Side-chain edits in a minibinder against a Thraustochytriaceae UBC core domain-containing protein

A phenylalanine on a helix near the target's N terminus marks the site considered here. Along the same helix lie a serine, leucines and glutamates, and the loop before it is largely nonpolar. The target is a UBC core domain-containing protein from Thraustochytriaceae. All structures and binding effects described here are computed predictions, not experimental findings.

Target sequence: MANVIVPRSFKLLEELEQGEKGGGVPANHAGFISYGLNDSEDITLSYWNASIIGPQNTALGDRIYSLKIYCDESYPDHPPLVTFITKINMNGVDQNTGRCAKMPGWNRDCSIATCLCYLREQMVRASKLQQPPENSEY

Starting sequence of the 79-residue minibinder: SLEERIVKTFEKAIEGDLLAQRELYEILKELRRAANGDDDDGDDGNSELMKRLYKELKAKIKRQPNEEYKQYFLSKLNQ

The binder meets target Phe10 and its surroundings through helices 2 and 4. Each design is made from, and compared with, the parent sequence, meaning the best design up to that point.

With the parent sequence as the baseline, S75M greatly raises predicted affinity for the target. Binder Ser75, on helix 4, only grazes target Val4, whereas methionine rests against it, and binder Gln71 now reaches that valine too. The longer, nonpolar side chain probably covers this hydrophobic loop residue better. S75M is carried forward.

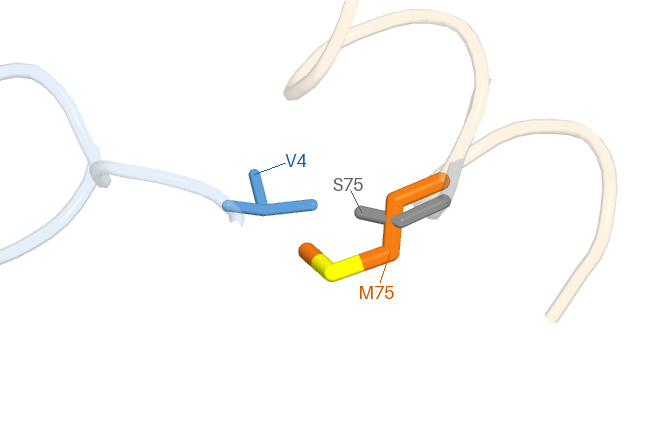
S75M beside target Val4, with the old side chain in gray, the new one in orange and the target in blue. The close-ups each come from a single predicted structure, whose polar contacts are dashed; the text follows the consensus of the predictions, so the two can differ.

For the K29R variant, predicted affinity relative to the parent sequence falls sharply. Binder Lys29, on helix 2, forms a salt bridge with target Glu17. Arginine keeps the bridge and also lies against the glutamate, so the contacts do not explain the loss. Lysine stays.

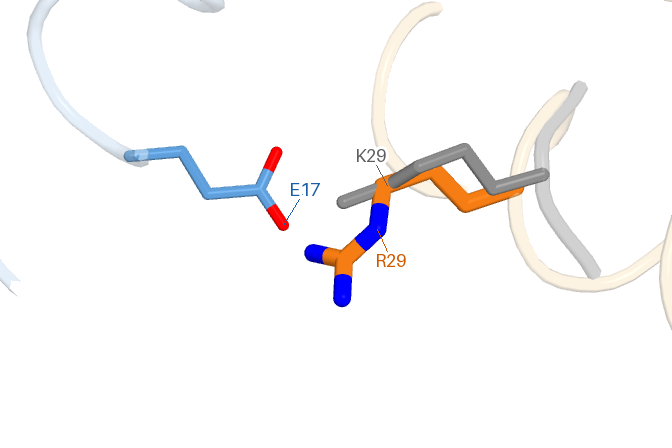
K29R beside target Glu17.

Versus the parent sequence, the design with L18M, R22F, Y72V and F73L is predicted to be much the weaker binder. In the parent, binder Leu18 touches target Ile43 and Thr44, Arg22 lies against target Leu13, and Tyr72 and Phe73 both meet target Phe10. The variant cannot be placed reliably on the target. Shrinking both aromatic side chains may undo the packing around that phenylalanine, but no edit can be blamed individually. None is kept.

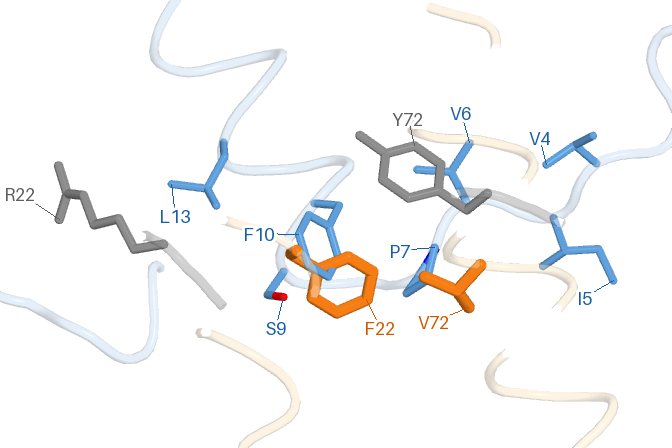
Y72V and R22F laid onto the parent's pose, with target Val4 to Pro7, Ser9, Phe10 and Leu13.

Y72N is expected, relative to the parent sequence, to be highly detrimental to binding. Binder Tyr72, on helix 4, spans target Val4, Val6, Pro7 and Phe10 and hydrogen-bonds to target Glu14. With asparagine, no dependable binding arrangement emerges. A short amide presumably cannot replace a ring that both covers nonpolar surface and holds out a hydroxyl, and tyrosine is retained.

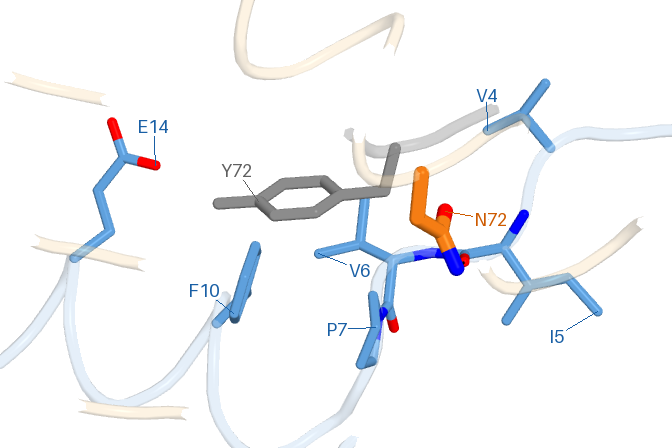
Y72N among target Val4 to Pro7, Phe10 and Glu14.

Should Q21L, R22F, Y69L and M75V be made together, recognition of the target is predicted to deteriorate severely. In the parent, binder Gln21 hydrogen-bonds to target Ser9, Arg22 meets target Leu13, Tyr69 covers target Pro7 and Phe10, and Met75 covers target Val4. The variant's position is too uncertain to assign new contacts. Losing a polar group and shortening helix 4 side chains could both contribute. The set is discarded.

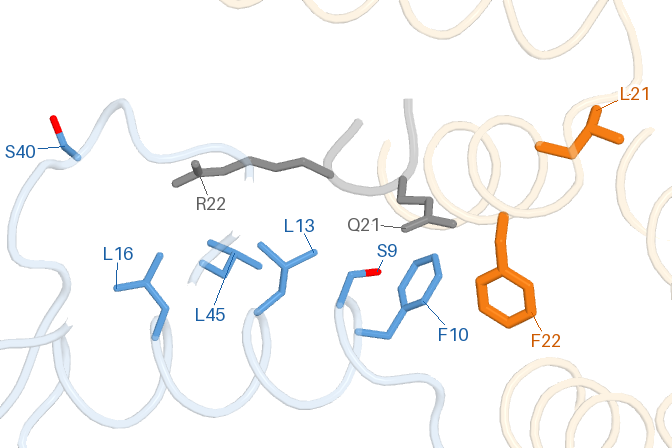
R22F and Q21L laid onto the parent's pose, with target Ser9, Phe10, Leu13, Leu16, Ser40 and Leu45.

With L49E, modelled engagement of the target intensifies relative to the parent sequence. Binder position 49, on helix 3, has no lasting contact with the target as either leucine or glutamate. The benefit may come through the binder's own fold or charge, but the contacts do not account for it. L49E joins S75M in the parent sequence.

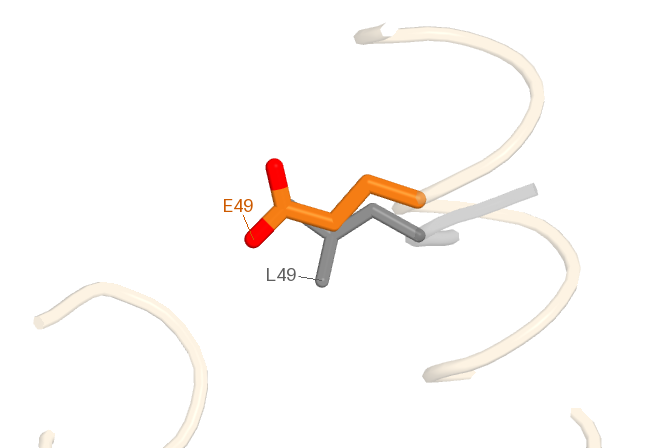
L49E, with no target residue near enough to draw.

Taking this parent sequence as the baseline, E26K lowers predicted affinity. Binder position 26 lies on helix 2, yet neither side chain steadily touches the target. Reversing the charge might disturb neighbouring binder residues such as Arg22 and Lys29, although the contacts offer no explanation. Glutamate remains.

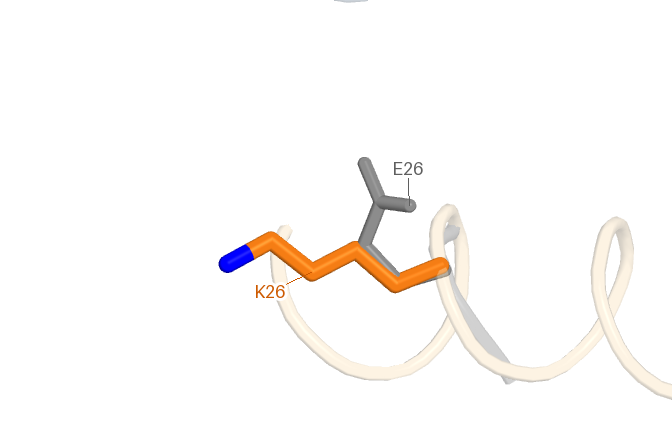
E26K, with no target residue close enough to show.

For the design combining K29R, A35G, Q71D and Y72F, computed affinity falls far below that of the parent sequence. Binder Phe72 keeps the ring packing but lacks the hydroxyl that bonds to target Glu14. Binder Asp71 scarcely reaches target Val4, and binder Glu68 loses target Ile5. Binder Arg29 still pairs with target Glu17, and position 35 stays out of contact. New packing of binder Gln21 on target Ser9 and binder Leu24 on target Phe10 evidently does not compensate. The missing hydrogen bond may matter, but K29R is already damaging alone. None of these edits is kept.

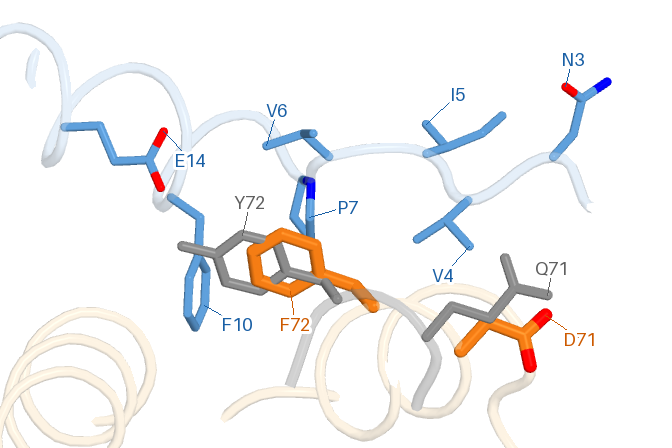
Y72F and Q71D with target Asn3 to Pro7, Phe10 and Glu14.

Versus the parent sequence, the Q21K variant is predicted to be a far weaker binder. Lysine at this helix 2 position still lies against target Phe10, but the hydrogen bond that glutamine makes to target Ser9 is gone. A neutral amide seems to suit this spot better than a charged amine, and glutamine stays.

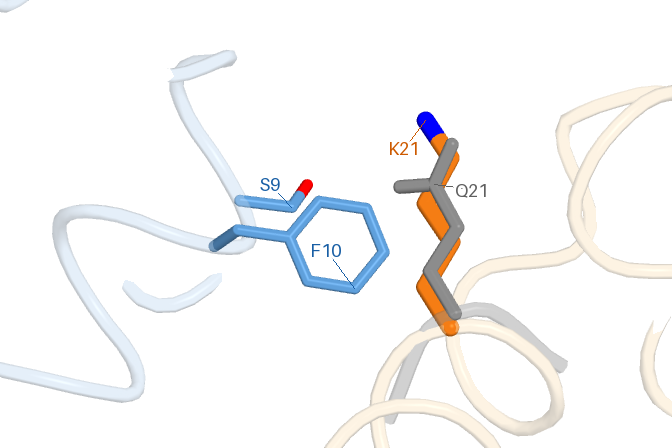
Q21K beside target Ser9 and Phe10.

F10A, an edit to the binder's own Phe10 on helix 1, is expected to be very harmful to binding relative to the parent sequence. This residue has no steady contact with the target, yet with alanine the complex becomes uncertain. The ring may support the fold that positions helices 2 and 4. The edit is dropped.

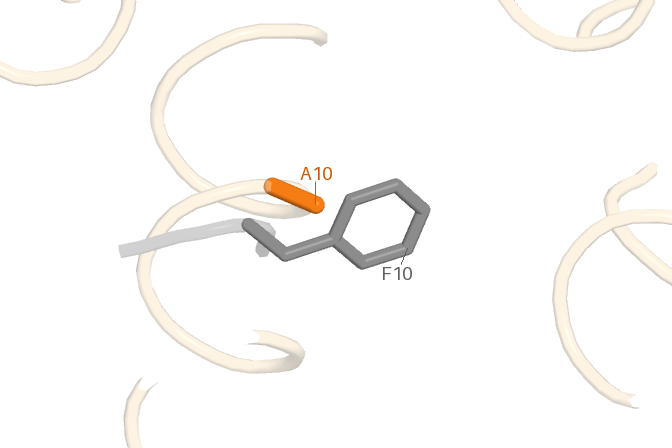
Binder edit F10A, with no target residue within drawing range.

Should Q21L be made alone in the parent sequence, predicted recognition will deteriorate markedly. Leucine cannot reproduce the hydrogen bond from binder Gln21 to target Ser9, and the variant finds no reliable placement. Together with Q21K, this suggests that the position needs its polar bond as well as contact with target Phe10. The parent is unchanged.

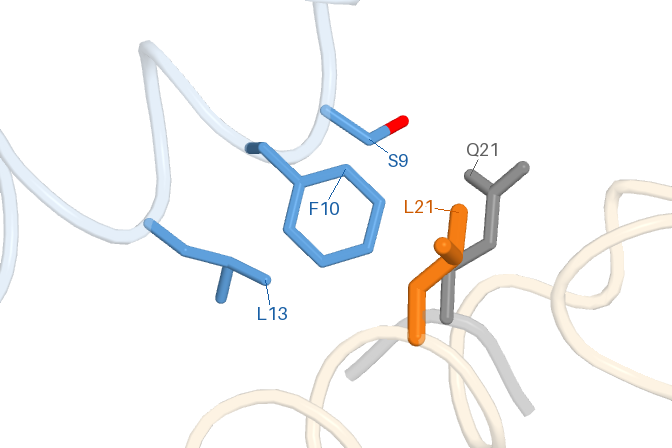
Q21L with target Ser9, Phe10 and Leu13.

With L18M, modelled engagement persists at about the level of the parent sequence. On binder helix 2, methionine covers target Ile43 and Thr44 as leucine does. Binder Gln21 gains packing against target Ser9, and binder Arg22 a hydrogen bond to the backbone of target Ser40, without clear benefit. Either nonpolar side chain appears adequate, and leucine is kept.

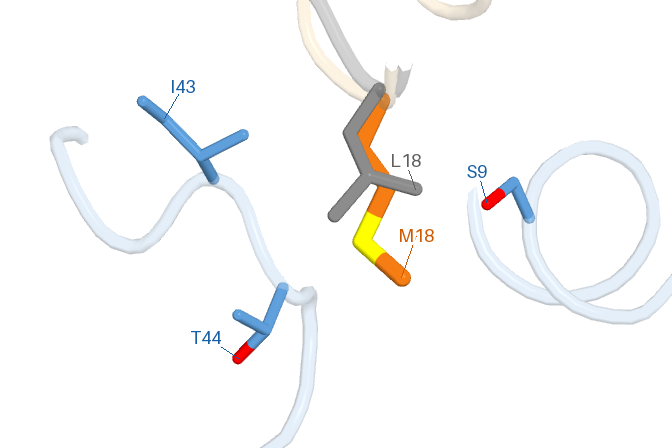
L18M with target Ser9, Ile43 and Thr44.

With the parent sequence as the reference, E68T keeps predicted affinity near baseline. Glutamate and threonine at this helix 4 position both rest against target Ile5, which suggests that the contact does not need a charge. The edit is not adopted from this design.

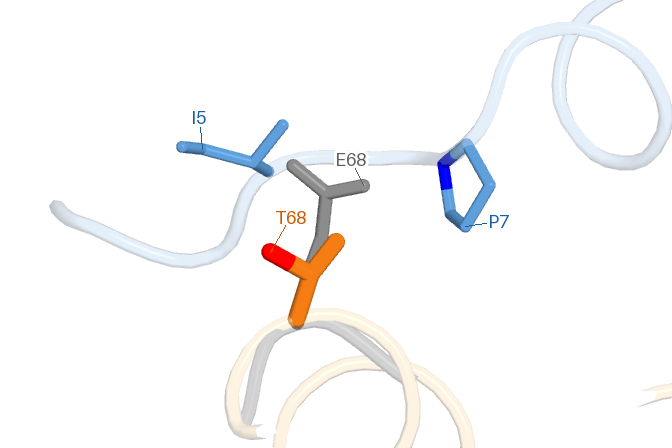
E68T beside target Ile5 and Pro7.

For the design with E15K, L24F, G42V and E68T, predicted affinity relative to the parent sequence rises. Binder Thr68 now touches target Pro7 as well as Ile5. Binder position 15, on helix 1, and position 42, in a loop, make no lasting target contact before or after. On helix 2, binder Leu24 brushes target Phe10, while Phe24 has no steady contact. Since E68T alone is about neutral, the gain cannot be assigned to any single edit. All four are carried forward.

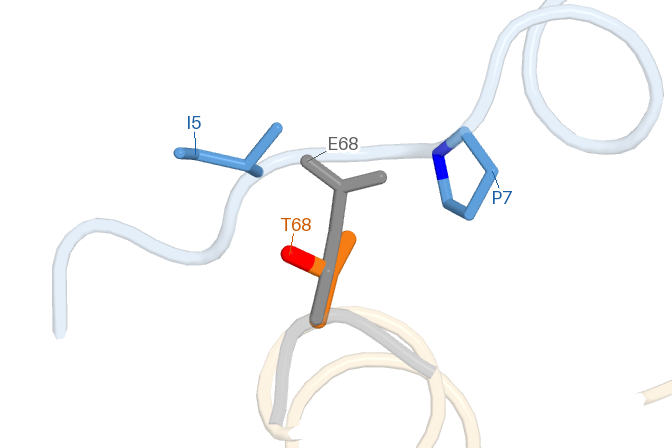
E68T in the combined design, with target Ile5 and Pro7.

Versus the updated parent sequence, the design with L19I, K29R, Y69A and F73Y is predicted to bind far more weakly. In the parent, binder Leu19 meets target Ile43, Lys29 pairs with target Glu17, Tyr69 covers target Pro7 and Phe10, and Phe73 adjoins target Phe10. The variant has no trustworthy bound arrangement. Removing the ring at position 69 and repeating K29R are plausible causes, though the effects cannot be separated. The set is rejected.

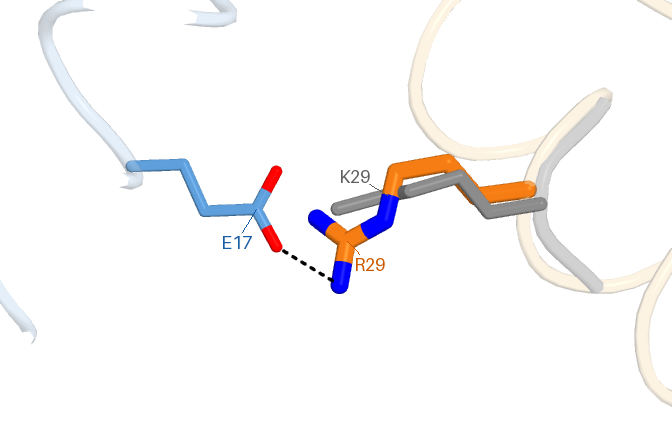
K29R in the combined design, with target Glu17.

I61S is expected, relative to the parent sequence, to be strongly detrimental to binding. Binder Ile61, on helix 3, makes no persistent target contact, but serine leaves the binder's placement in doubt. A small polar residue may weaken the packing between the binder's helices. Isoleucine is retained.

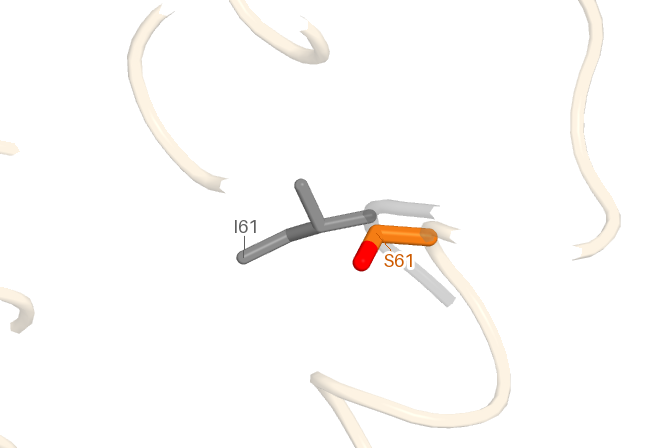
I61S, with no target residue near enough to appear.

Should N46E be made in the parent sequence, recognition is predicted to continue essentially unaltered. Neither asparagine nor glutamate at this helix 3 position holds a contact with the target, which fits the lack of effect. The edit is not kept.

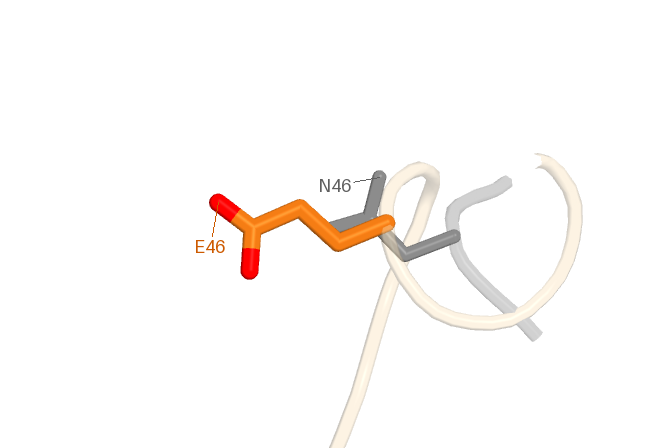
N46E, with no target residue close enough to draw.

The best design overall carries E15K, L24F, G42V, L49E, E68T and S75M. It is predicted to bind far better than the starting design, and its interface is modelled with confidence.

Final sequence: SLEERIVKTFEKAIKGDLLAQREFYEILKELRRAANGDDDDVDDGNSEEMKRLYKELKAKIKRQPNETYKQYFLMKLNQ

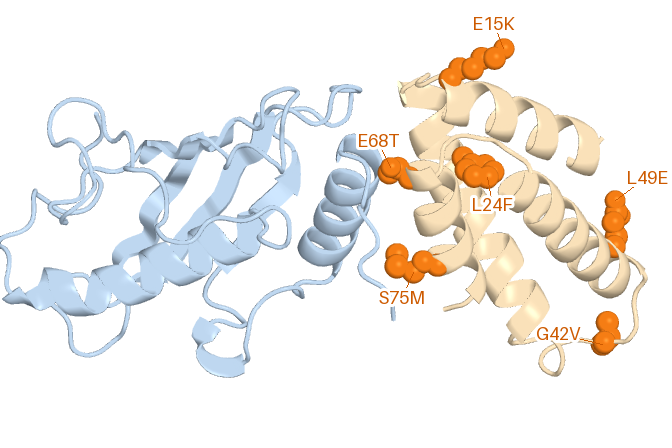
The final complex, with the target in pale blue, the binder in pale orange and side chains that differ from the start as orange spheres.

The predictions favor a binder that surrounds target Phe10 with aromatic side chains, here Tyr25, Tyr69, Tyr72 and Phe73, although only Tyr72 is tested by a single edit. They also favor a long nonpolar residue, methionine, at binder position 75 to cover target Val4. Among polar partners, they prefer binder Gln21 for target Ser9 and binder Lys29 for target Glu17. Binder Tyr25 also bonds to that glutamate, while Tyr72 and Lys76 pair with target Glu14. The edges are more tolerant, accepting leucine or methionine at binder position 18 and glutamate or threonine at 68.

Within the binder, the predictions disfavor lysine or leucine at 21, lysine at 26, arginine at 29 and asparagine at 72. Outside the contact surface, they favor glutamate at binder position 49 and the retention of the binder's bulky Phe10 and Ile61, which probably hold its helices in place.